Reshaping an antibody interface against a PemK-like toxin

The target is a PemK-like, MazF-like toxin of a type II toxin-antitoxin system from Pseudonocardiales. Its modelled binding site comprises a short, positively charged helical segment, the loops around it and part of a strand.

Target sequence: MRRGEVWHYEPVIARAGQSTTRLIVSADSINRNEALPVVYVMHVVDSDPASLLAVRIGEQGWALATEIDRPVRKRLTEKLGEATTAEMEQVDAALRAVFDV

Starting antibody Fv: VH: DVQLQESGPSLVKPSQTLSLTCSVTGDSIKSGYWSWIRKFPGNRLEYMGFVNSDGDTSYNPSLKSRISITRDTSKNQYYLDLNSVTTEDTATYYCANDFGEYWGQGTLVTVSA VL: DIVLTQSPATLSVTPGNSVSLSCRASQSVEDELHWYQQKSHESPRLLIKYASQSLSGIPSRFSGSGSGTDFTLSINSVETEDFGMYFCQQDYSLISTFGGGTKLEIK

Computed backbone of the complex, before any changes:
């Protein structure tokens, strides 16, 4: 798993309307640390939320900087693709805005 | 229906490599986590490791220098190689999907001179 | 490693009575705890996933509870086919671990 990868998330309890697509945003030093059971993600939704804090990720949808989560790694079951460098620059800007850093 | 089936030798000599095959039908190994688990005499279960949808592997640290898990997606099979076996590796070996819903029937491998 | 401690090691019960099996984790595994039954000469059979989720084809007398570090498998009105080994497994870490098992036997 690497920063910028898009994965399917398998929920413990399926909920109608809940996105199952996730963009990995944790640093690769965290992602490579197998002793850490989680990674950090943004939810990716299939409807344009019309928000400056949402980033279009190719055909996968909109990554929401306001929807951050820390799934257990094994819940990420299938790699769907990768964000481009340009898309990840926009993700970085959105995350800096959310966290005021 | 998903089915898993282990195959390979039932007897291996010390210092040799134990090689097993898991054949999967009813689901594709291109998605999810596909595991090897063994049960020792005395009913102790040990998770050995997995191969995932991206072909990445993770191994039990107790085995990391000796274990290799590989796959062939065209055959829908994944494999266990365990090097430099000793009599302590005598166990029943299972393949399983990672949510534990489907297990192979298990194959007893005895390590004996 | 996350150590799972199952107790008791052996549980003797008369059919018709109810029992509880304990699994304790050395650190939180959240809800990533699964219960298996294994009878002689069979593969493990998943009974309960994610601490408390029931599964199709598993008798309703099996139920699970707990979260974090303390988990319980309950068998209401034990039947003769229930005798065998019971294992808990945590799937929170990349390398999963199993408890030492509880043997359920006829009293």
């Amino acid at each position: 798993m690497r920063r910028g990868e898009v994965w399917h998330y398998e929920p413990v309890i399926a909920r109608a309307g809940q996105s199952t697509t996730r963009l990995i945003v944790s640093a690769d030093s965290i992602n490579r640390n197998e002793a850490l059971p989680v990674v950090y993600v943004m939810h990716v939704v299939d409807s344009d939320p019309a928000s400056l804090l949402a980033v279009r990720i190719g055909e996968q949808g909109w990554a929401l900087a306001t929807e951050i989560d820390r799934p257990v790694r094994k819940r990420l079951t299938e790699k769907l693709g990768e964000a481009t460098t340009a898309e990840m620059e926009q993700v970085d800007a959105a995350l800096r805005a959310v966290f005021d850093v | 229906d998903v089915q898993l089936q282990e195959s390979g030798p039932s007897l291996v000599k010390p210092s040799q490599t134990l090689s097993l095959t898991c054949s999967v039908t009813g689901d594709s190994i291109k998605s999810g986590y596909w595991s090897w688990i063994r049960k020792f005499p005395g009913n102790r279960l040990e998770y050995m490791g997995f191969v995932n949808s991206d072909g990445d592997t993770s191994y039990n640290p107790s085995l990391k220098s000796r274990i290799s898990i590989t796959r062939d997606t065209s055959k829908n099979q994944y494999y266990l190689d365990l090097n430099s076996v000793t009599t302590e590796d005598t166990a029943t070996y299972y393949c399983a999907n990672d949510f534990g819903e489907y297990w192979g029937q298990g194959t007893l491998v005895t390590v004996s001179a | 490693d996350i150590v799972l401690t199952q107790s008791p090691a052996t549980l003797s019960v008369t059919p018709g009575n109810s029992v509880s099996l304990s699994c304790r984790a050395s650190q939180s595994v959240e809800d990533e705890l699964h219960w298996y039954q294994q009878k002689s000469h069979e593969s493990p059979r998943l009974l309960i996933k994610y601490a408390s989720q029931s599964l199709s084809g598993i008798p309703s007398r099996f139920s699970g509870s707990g979260s974090g570090t303390d988990f319980t498998l309950s068998i209401n009105s034990v039947e003769t086919e229930d005798f065998g080994m019971y294992f808990c497994q945590q799937d929170y870490s990349l390398i999963s671990t199993f408890g030492g098992g509880t043997k359920l036997e006829i009293k």

Every structure and effect described here rests on computational prediction, not measurement. Numbering is sequential along each chain; binder residues are marked VH or VL, and unmarked residues belong to the target. Each step modifies the best design so far, called the reference.

The first step is VH G32S+F50I. VH G32 forms a backbone-to-backbone hydrogen bond with T77, and VH F50 rests against K74. One would expect the variant to bind about as tightly as the reference, which stays unchanged. The serine loses the hydrogen bond, while the isoleucine still meets K74 and VL L94 joins it there. An aromatic ring thus seems dispensable at VH 50.

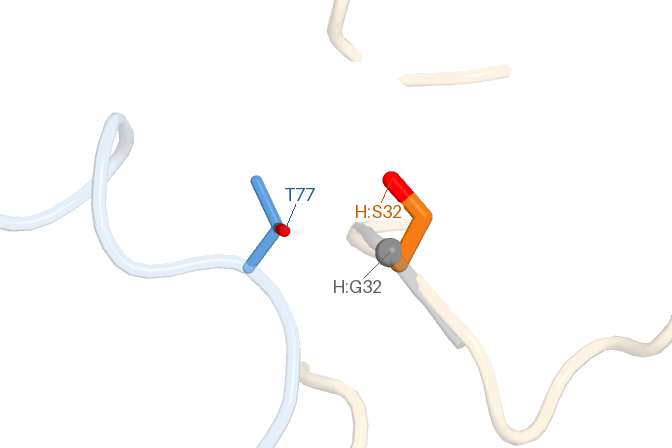
VH G32S beside T77, with the old side chain in gray, the new one in orange and target residues in blue. Dashes in these pictures mark polar contacts in a single prediction; the discussion ignores those that don't recur across predictions.

In VH S31G + VL Y50K, the serine being replaced grazes T77 and E78, and the tyrosine lies against V12 and R75. If tested, this pair should come out behind the reference. The lysine keeps the V12 contact but brings positive charge close to R75, and VL D91 loses its salt bridge to K74. Repulsion is a plausible cause, although the glycine may contribute.

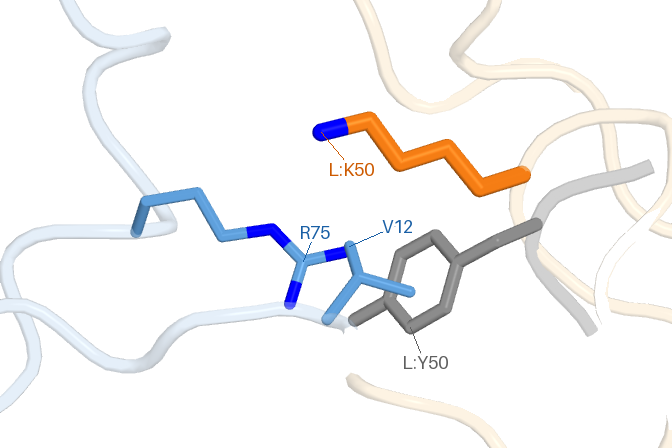
VL Y50K with target residues V12 and R75.

VH S53D+S58R replaces serines that hydrogen-bond to the T77 backbone and to E34, respectively. Once it is made, the predicted interaction is undermined. The aspartate meets W7 and bonds to the K79 backbone, while the arginine forms a salt bridge with E34. These contacts look favorable and do not explain the loss.

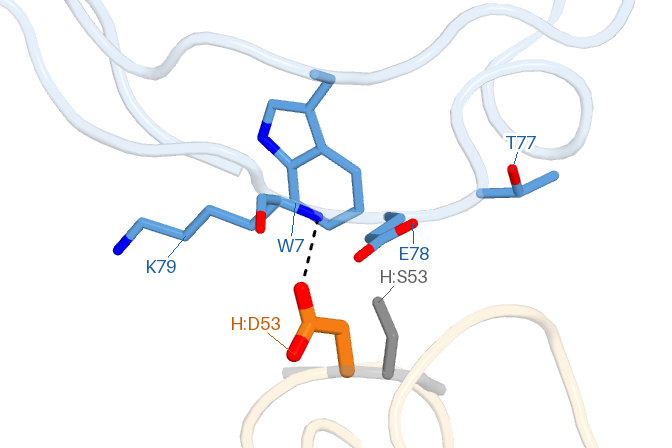
VH S53D among W7, T77, E78 and K79.

VL E32P+Y50E changes a glutamate at the fringe of V72 and R75, along with the tyrosine covering V12 and R75. Against the reference, it likely ties on binding and is not kept. The proline skims V72, and VL E50 retains V12 while pairing with R75. That salt bridge may offset the lost hydrogen bond between VL Q53 and the V12 backbone.

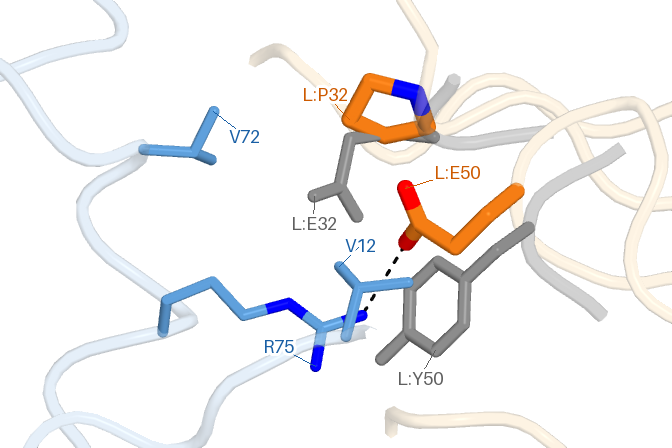
VL E32P+Y50E near V12, V72 and R75.

VL E32K+L94K alters the same glutamate and a leucine that nestles against E34 and R73, its backbone hydrogen-bonded to K74. One would expect this variant to bind far more weakly than the reference. No reliable bound arrangement emerges, so the new contacts are unknown. Added positive charge facing R73, K74 and R75 is a reasonable suspect.

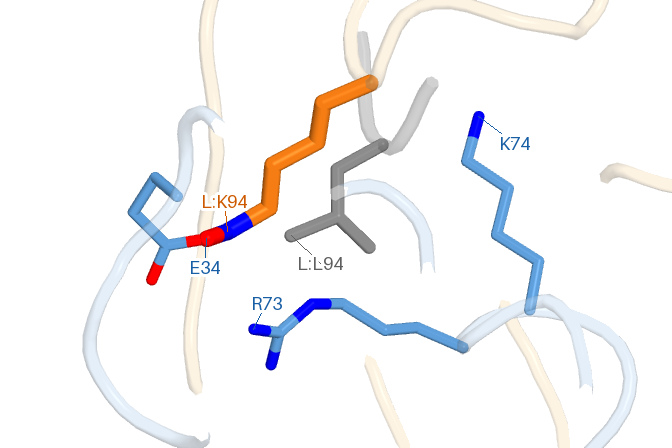
VL L94K with E34, R73 and K74.

VH S31K + VL D31V replaces the serine that grazes T77 and E78 and an aspartate with no lasting target contact. In a test, it should come out ahead, and it becomes the reference. The lysine lies along E78, and the valine just reaches V12. A long, positive side chain beside an acidic residue may help, as may a nonpolar one near V12, but their shares cannot be separated.

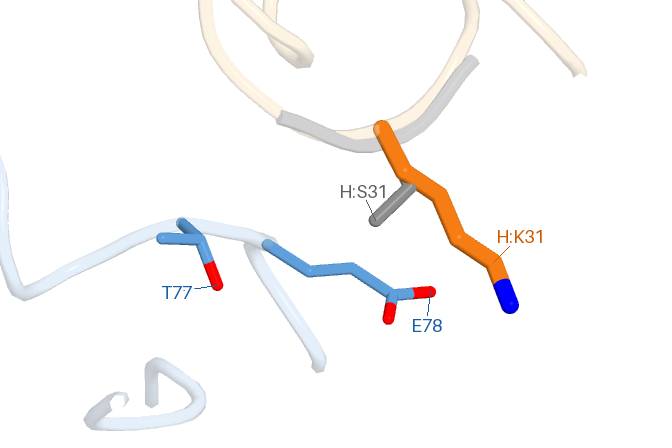
VH S31K beside T77 and E78.

Next comes VH D56E + VL S93M, at residues that only brush M1 and K74, respectively. With these substitutions, the modelled interaction is strengthened, and both are carried forward. The glutamate hydrogen-bonds to the M1 backbone, and the methionine settles against A35 and P37. Extra reach probably matters: glutamate is one carbon longer than aspartate, and methionine can cover a nonpolar patch that serine cannot.

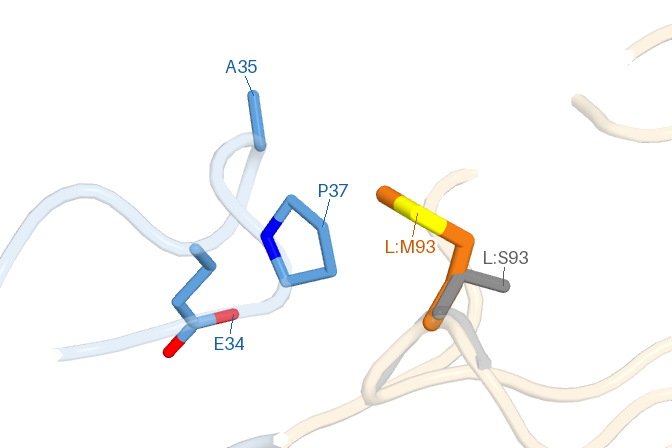
VL S93M near E34, A35 and P37.

VH F50R+T57R exchanges the phenylalanine against K74 and a threonine at the edge of E34. Against the reference, it likely loses on binding. VH R50 finds no stable partner, and VH R57 remains marginal to E34. Placing positive charge near K74 is probably unfavorable, even though VL D91 and VL L94 gain contact with that lysine.

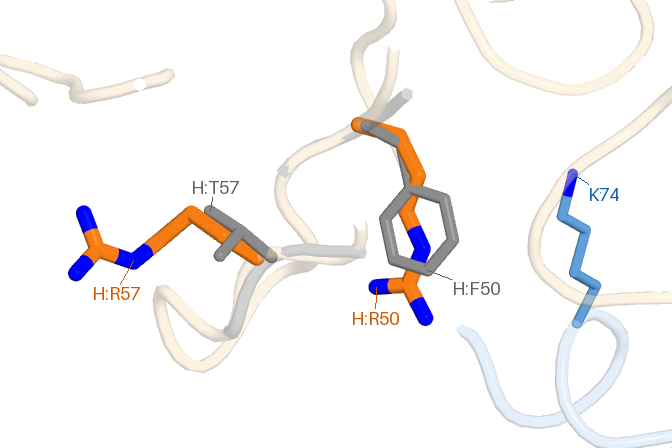
VH F50R+T57R with target residue K74.

In VH E56K+S58T, the original residues hydrogen-bond to the M1 backbone and to E34, respectively. One would expect weaker binding than with the reference. The threonine preserves the bond to E34, but the lysine lets go of M1, and a salt bridge from VH D54 to K79 disappears. These losses point toward VH 56, without clearing the threonine.

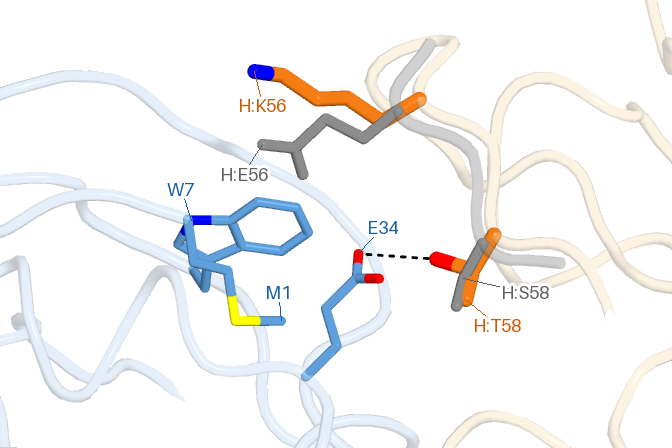
VH E56K+S58T near M1, W7 and E34.

VH F50M+F99V removes two aromatic rings, the first resting against K74 and the second now only skirting it. If tested, the variant should finish ahead of the reference, and it takes over that role. Neither new side chain holds a steady target contact, but VL D91 and VL L94 close around K74. Smaller residues may let the lysine seat better, though the same gains accompany VH F50R+T57R and cannot be the whole explanation.

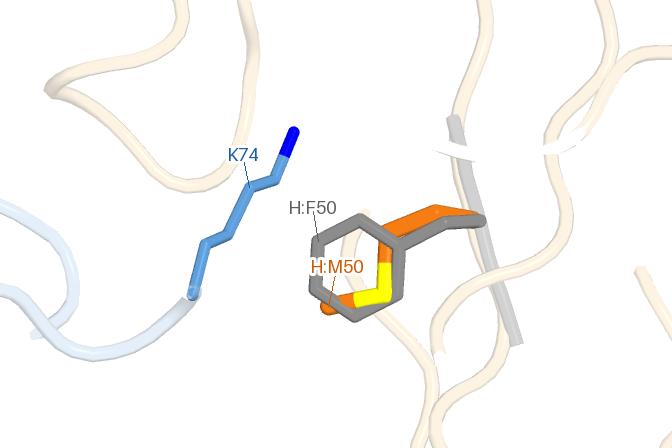
VH F50M beside K74.

VH E56M + VL V31Y replaces the glutamate bonded to the M1 backbone and a valine lightly touching V12 and R75. Once it is made, the computed interaction is weakened. The methionine merely brushes M1, the tyrosine finds no lasting contact, and VH S53 and VH D54 lose their holds on K79. A methionine side chain is a poor hydrogen-bond acceptor, which again suggests a role for the glutamate's carboxylate.

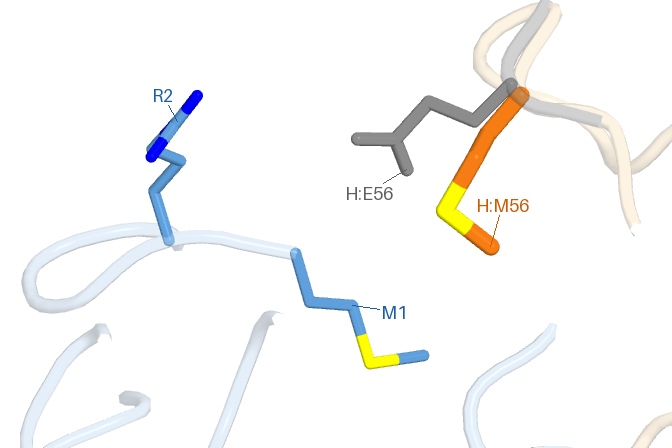
VH E56M with M1 and R2.

VH K31H + VL Y50D changes the lysine along E78 and the tyrosine over V12 and R75. The likely result is a tie on binding, so the reference stands. The histidine stays against E78 and hydrogen-bonds to it. The aspartate forms a salt bridge with R75 and leaves V12 to VL V31. As with glutamate earlier, charge pairing seems able to stand in for the ring.

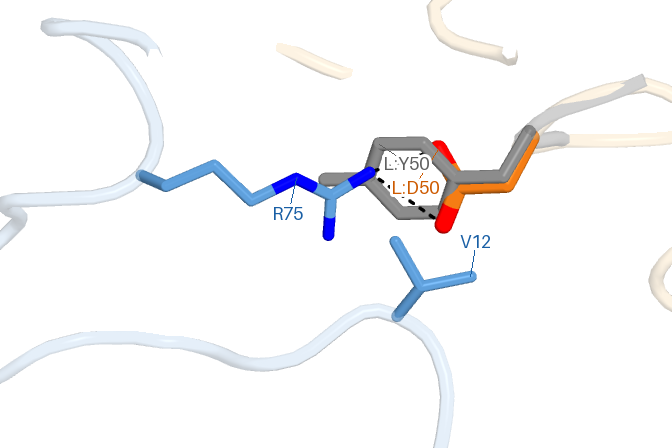
VL Y50D near V12 and R75.

VH Y33I + VL Y50N replaces that same VL tyrosine together with VH Y33, which hydrogen-bonds to the backbone of R73 and L76 and leans on K74 and T77. One would expect this variant to bind more weakly than the reference. The isoleucine retains only K74, whereas the asparagine still meets V12 and bonds to R75. Losing the hydrogen bonds of VH Y33 is therefore the likelier cause.

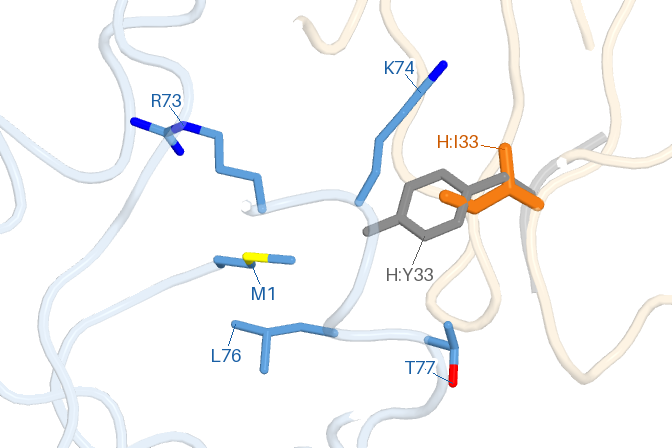
VH Y33I among M1, R73, K74, L76 and T77.

In VH N52L + VL L94F, the asparagine grazes W7, while the original leucine fits against E34, R73 and K74. If tested, the pair should fall far behind the reference. Both new residues keep their predecessors' contacts, yet VH D54 parts from K79 and VL Y50 from V12. The bulkier ring may shift the whole fit, but the local contacts do not explain so large a drop.

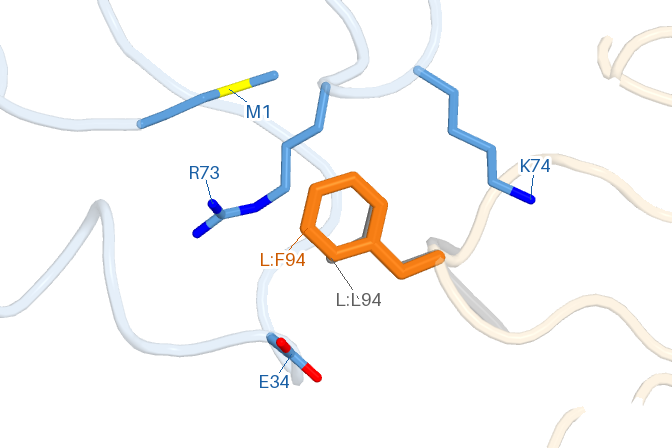
VL L94F with M1, E34, R73 and K74.

VH S53T + VL E32K alters a serine now bonded to the backbone of T77 and K79, and a glutamate that now lies against V72 and pairs with R75. With both in place, the predicted interaction is severely undermined. The threonine presses against W7, T77 and E78 without those hydrogen bonds. The lysine keeps V72 but loses the salt bridge, and VL E30 separates from R70. Both steps containing VL E32K fare very poorly, implicating the charge reversal, though crowding at VH 53 may add to it.

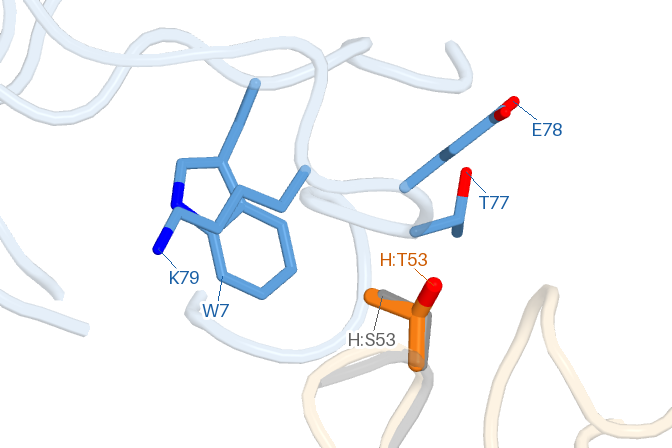
VH S53T among W7, T77, E78 and K79.

VH S58R + VL Y92H replaces the serine bonded to E34 and a tyrosine spanning P37 and V72. Against the reference, it likely loses on binding. The arginine again forms a salt bridge with E34, while the smaller histidine keeps P37 but gives up V72. Lost nonpolar contact may be responsible, or arginine may be too large here, since both variants carrying it fall behind.

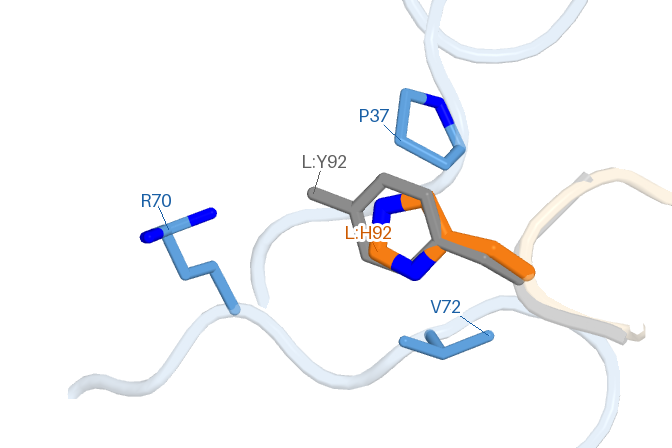
VL Y92H near P37, R70 and V72.

VH S53G + VL E30T removes the serine bonded to the T77 and K79 backbone and the glutamate paired with R70. One would expect binding about as tight as that of the reference, which is retained. Neither new residue steadily engages the target, and VH D54 loses its salt bridge to K79. The contacts do not explain the tie, though polar interactions can contribute little when water competes for them.

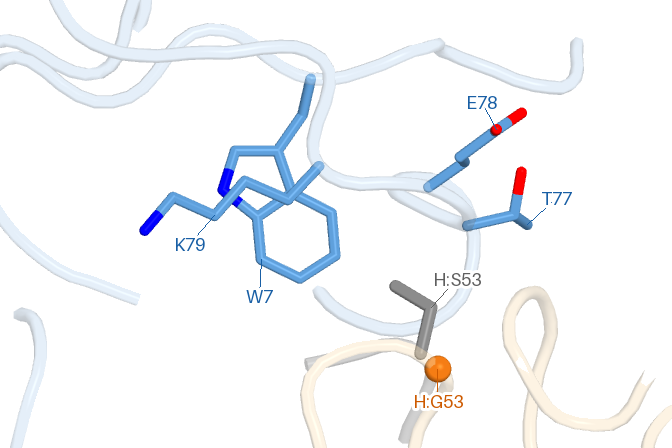
VH S53G with W7, T77, E78 and K79.

The best design overall carries VH S31K+F50M+D56E+F99V and VL D31V+S93M. It is predicted to bind far better than the starting antibody, and its interface is modelled with confidence.

Final sequence: VH: DVQLQESGPSLVKPSQTLSLTCSVTGDSIKKGYWSWIRKFPGNRLEYMGMVNSDGETSYNPSLKSRISITRDTSKNQYYLDLNSVTTEDTATYYCANDVGEYWGQGTLVTVSA VL: DIVLTQSPATLSVTPGNSVSLSCRASQSVEVELHWYQQKSHESPRLLIKYASQSLSGIPSRFSGSGSGTDFTLSINSVETEDFGMYFCQQDYMLISTFGGGTKLEIK

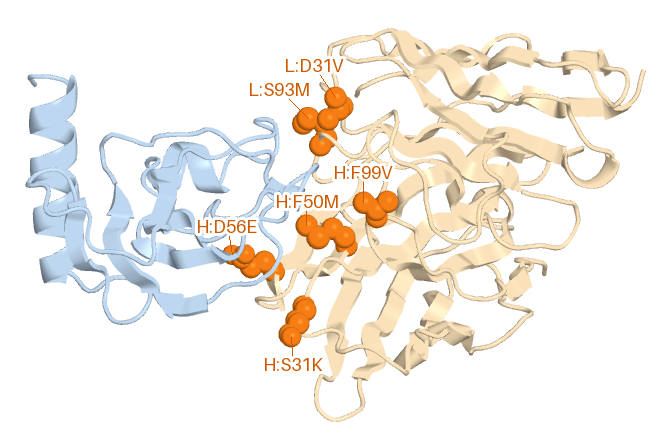
The final complex, with the target in pale blue, the binder in pale orange and side chains that differ from the start as orange spheres.

The predictions favor a binder that surrounds R73, K74 and R75 with acidic and well-fitted side chains. VH D98 and VL D91 pair with K74, and VL E32 with R75. Tyrosine at VH 33 bonds to the nearby backbone, and leucine suits VL 94. Around this core, the favored residues are glutamate at VH 56 reaching M1, lysine or histidine at VH 31 beside E78, and tyrosine and methionine at VL 92 and VL 93 covering A35, P37 and V72. Small residues suit VH 53 and VH 58, methionine at VH 50 does well alongside valine at VH 99, and VL 50 accepts tyrosine or an acid.

Because the substitutions come in pairs, these individual preferences remain inferences. With that caution, the predictions argue against positive charge at VL 32, VL 50, VL 94, VH 50 and VH 56, against added bulk at VH 53, VH 58 and VL 94, and against giving up the hydrogen bonds of VH Y33 and VH E56.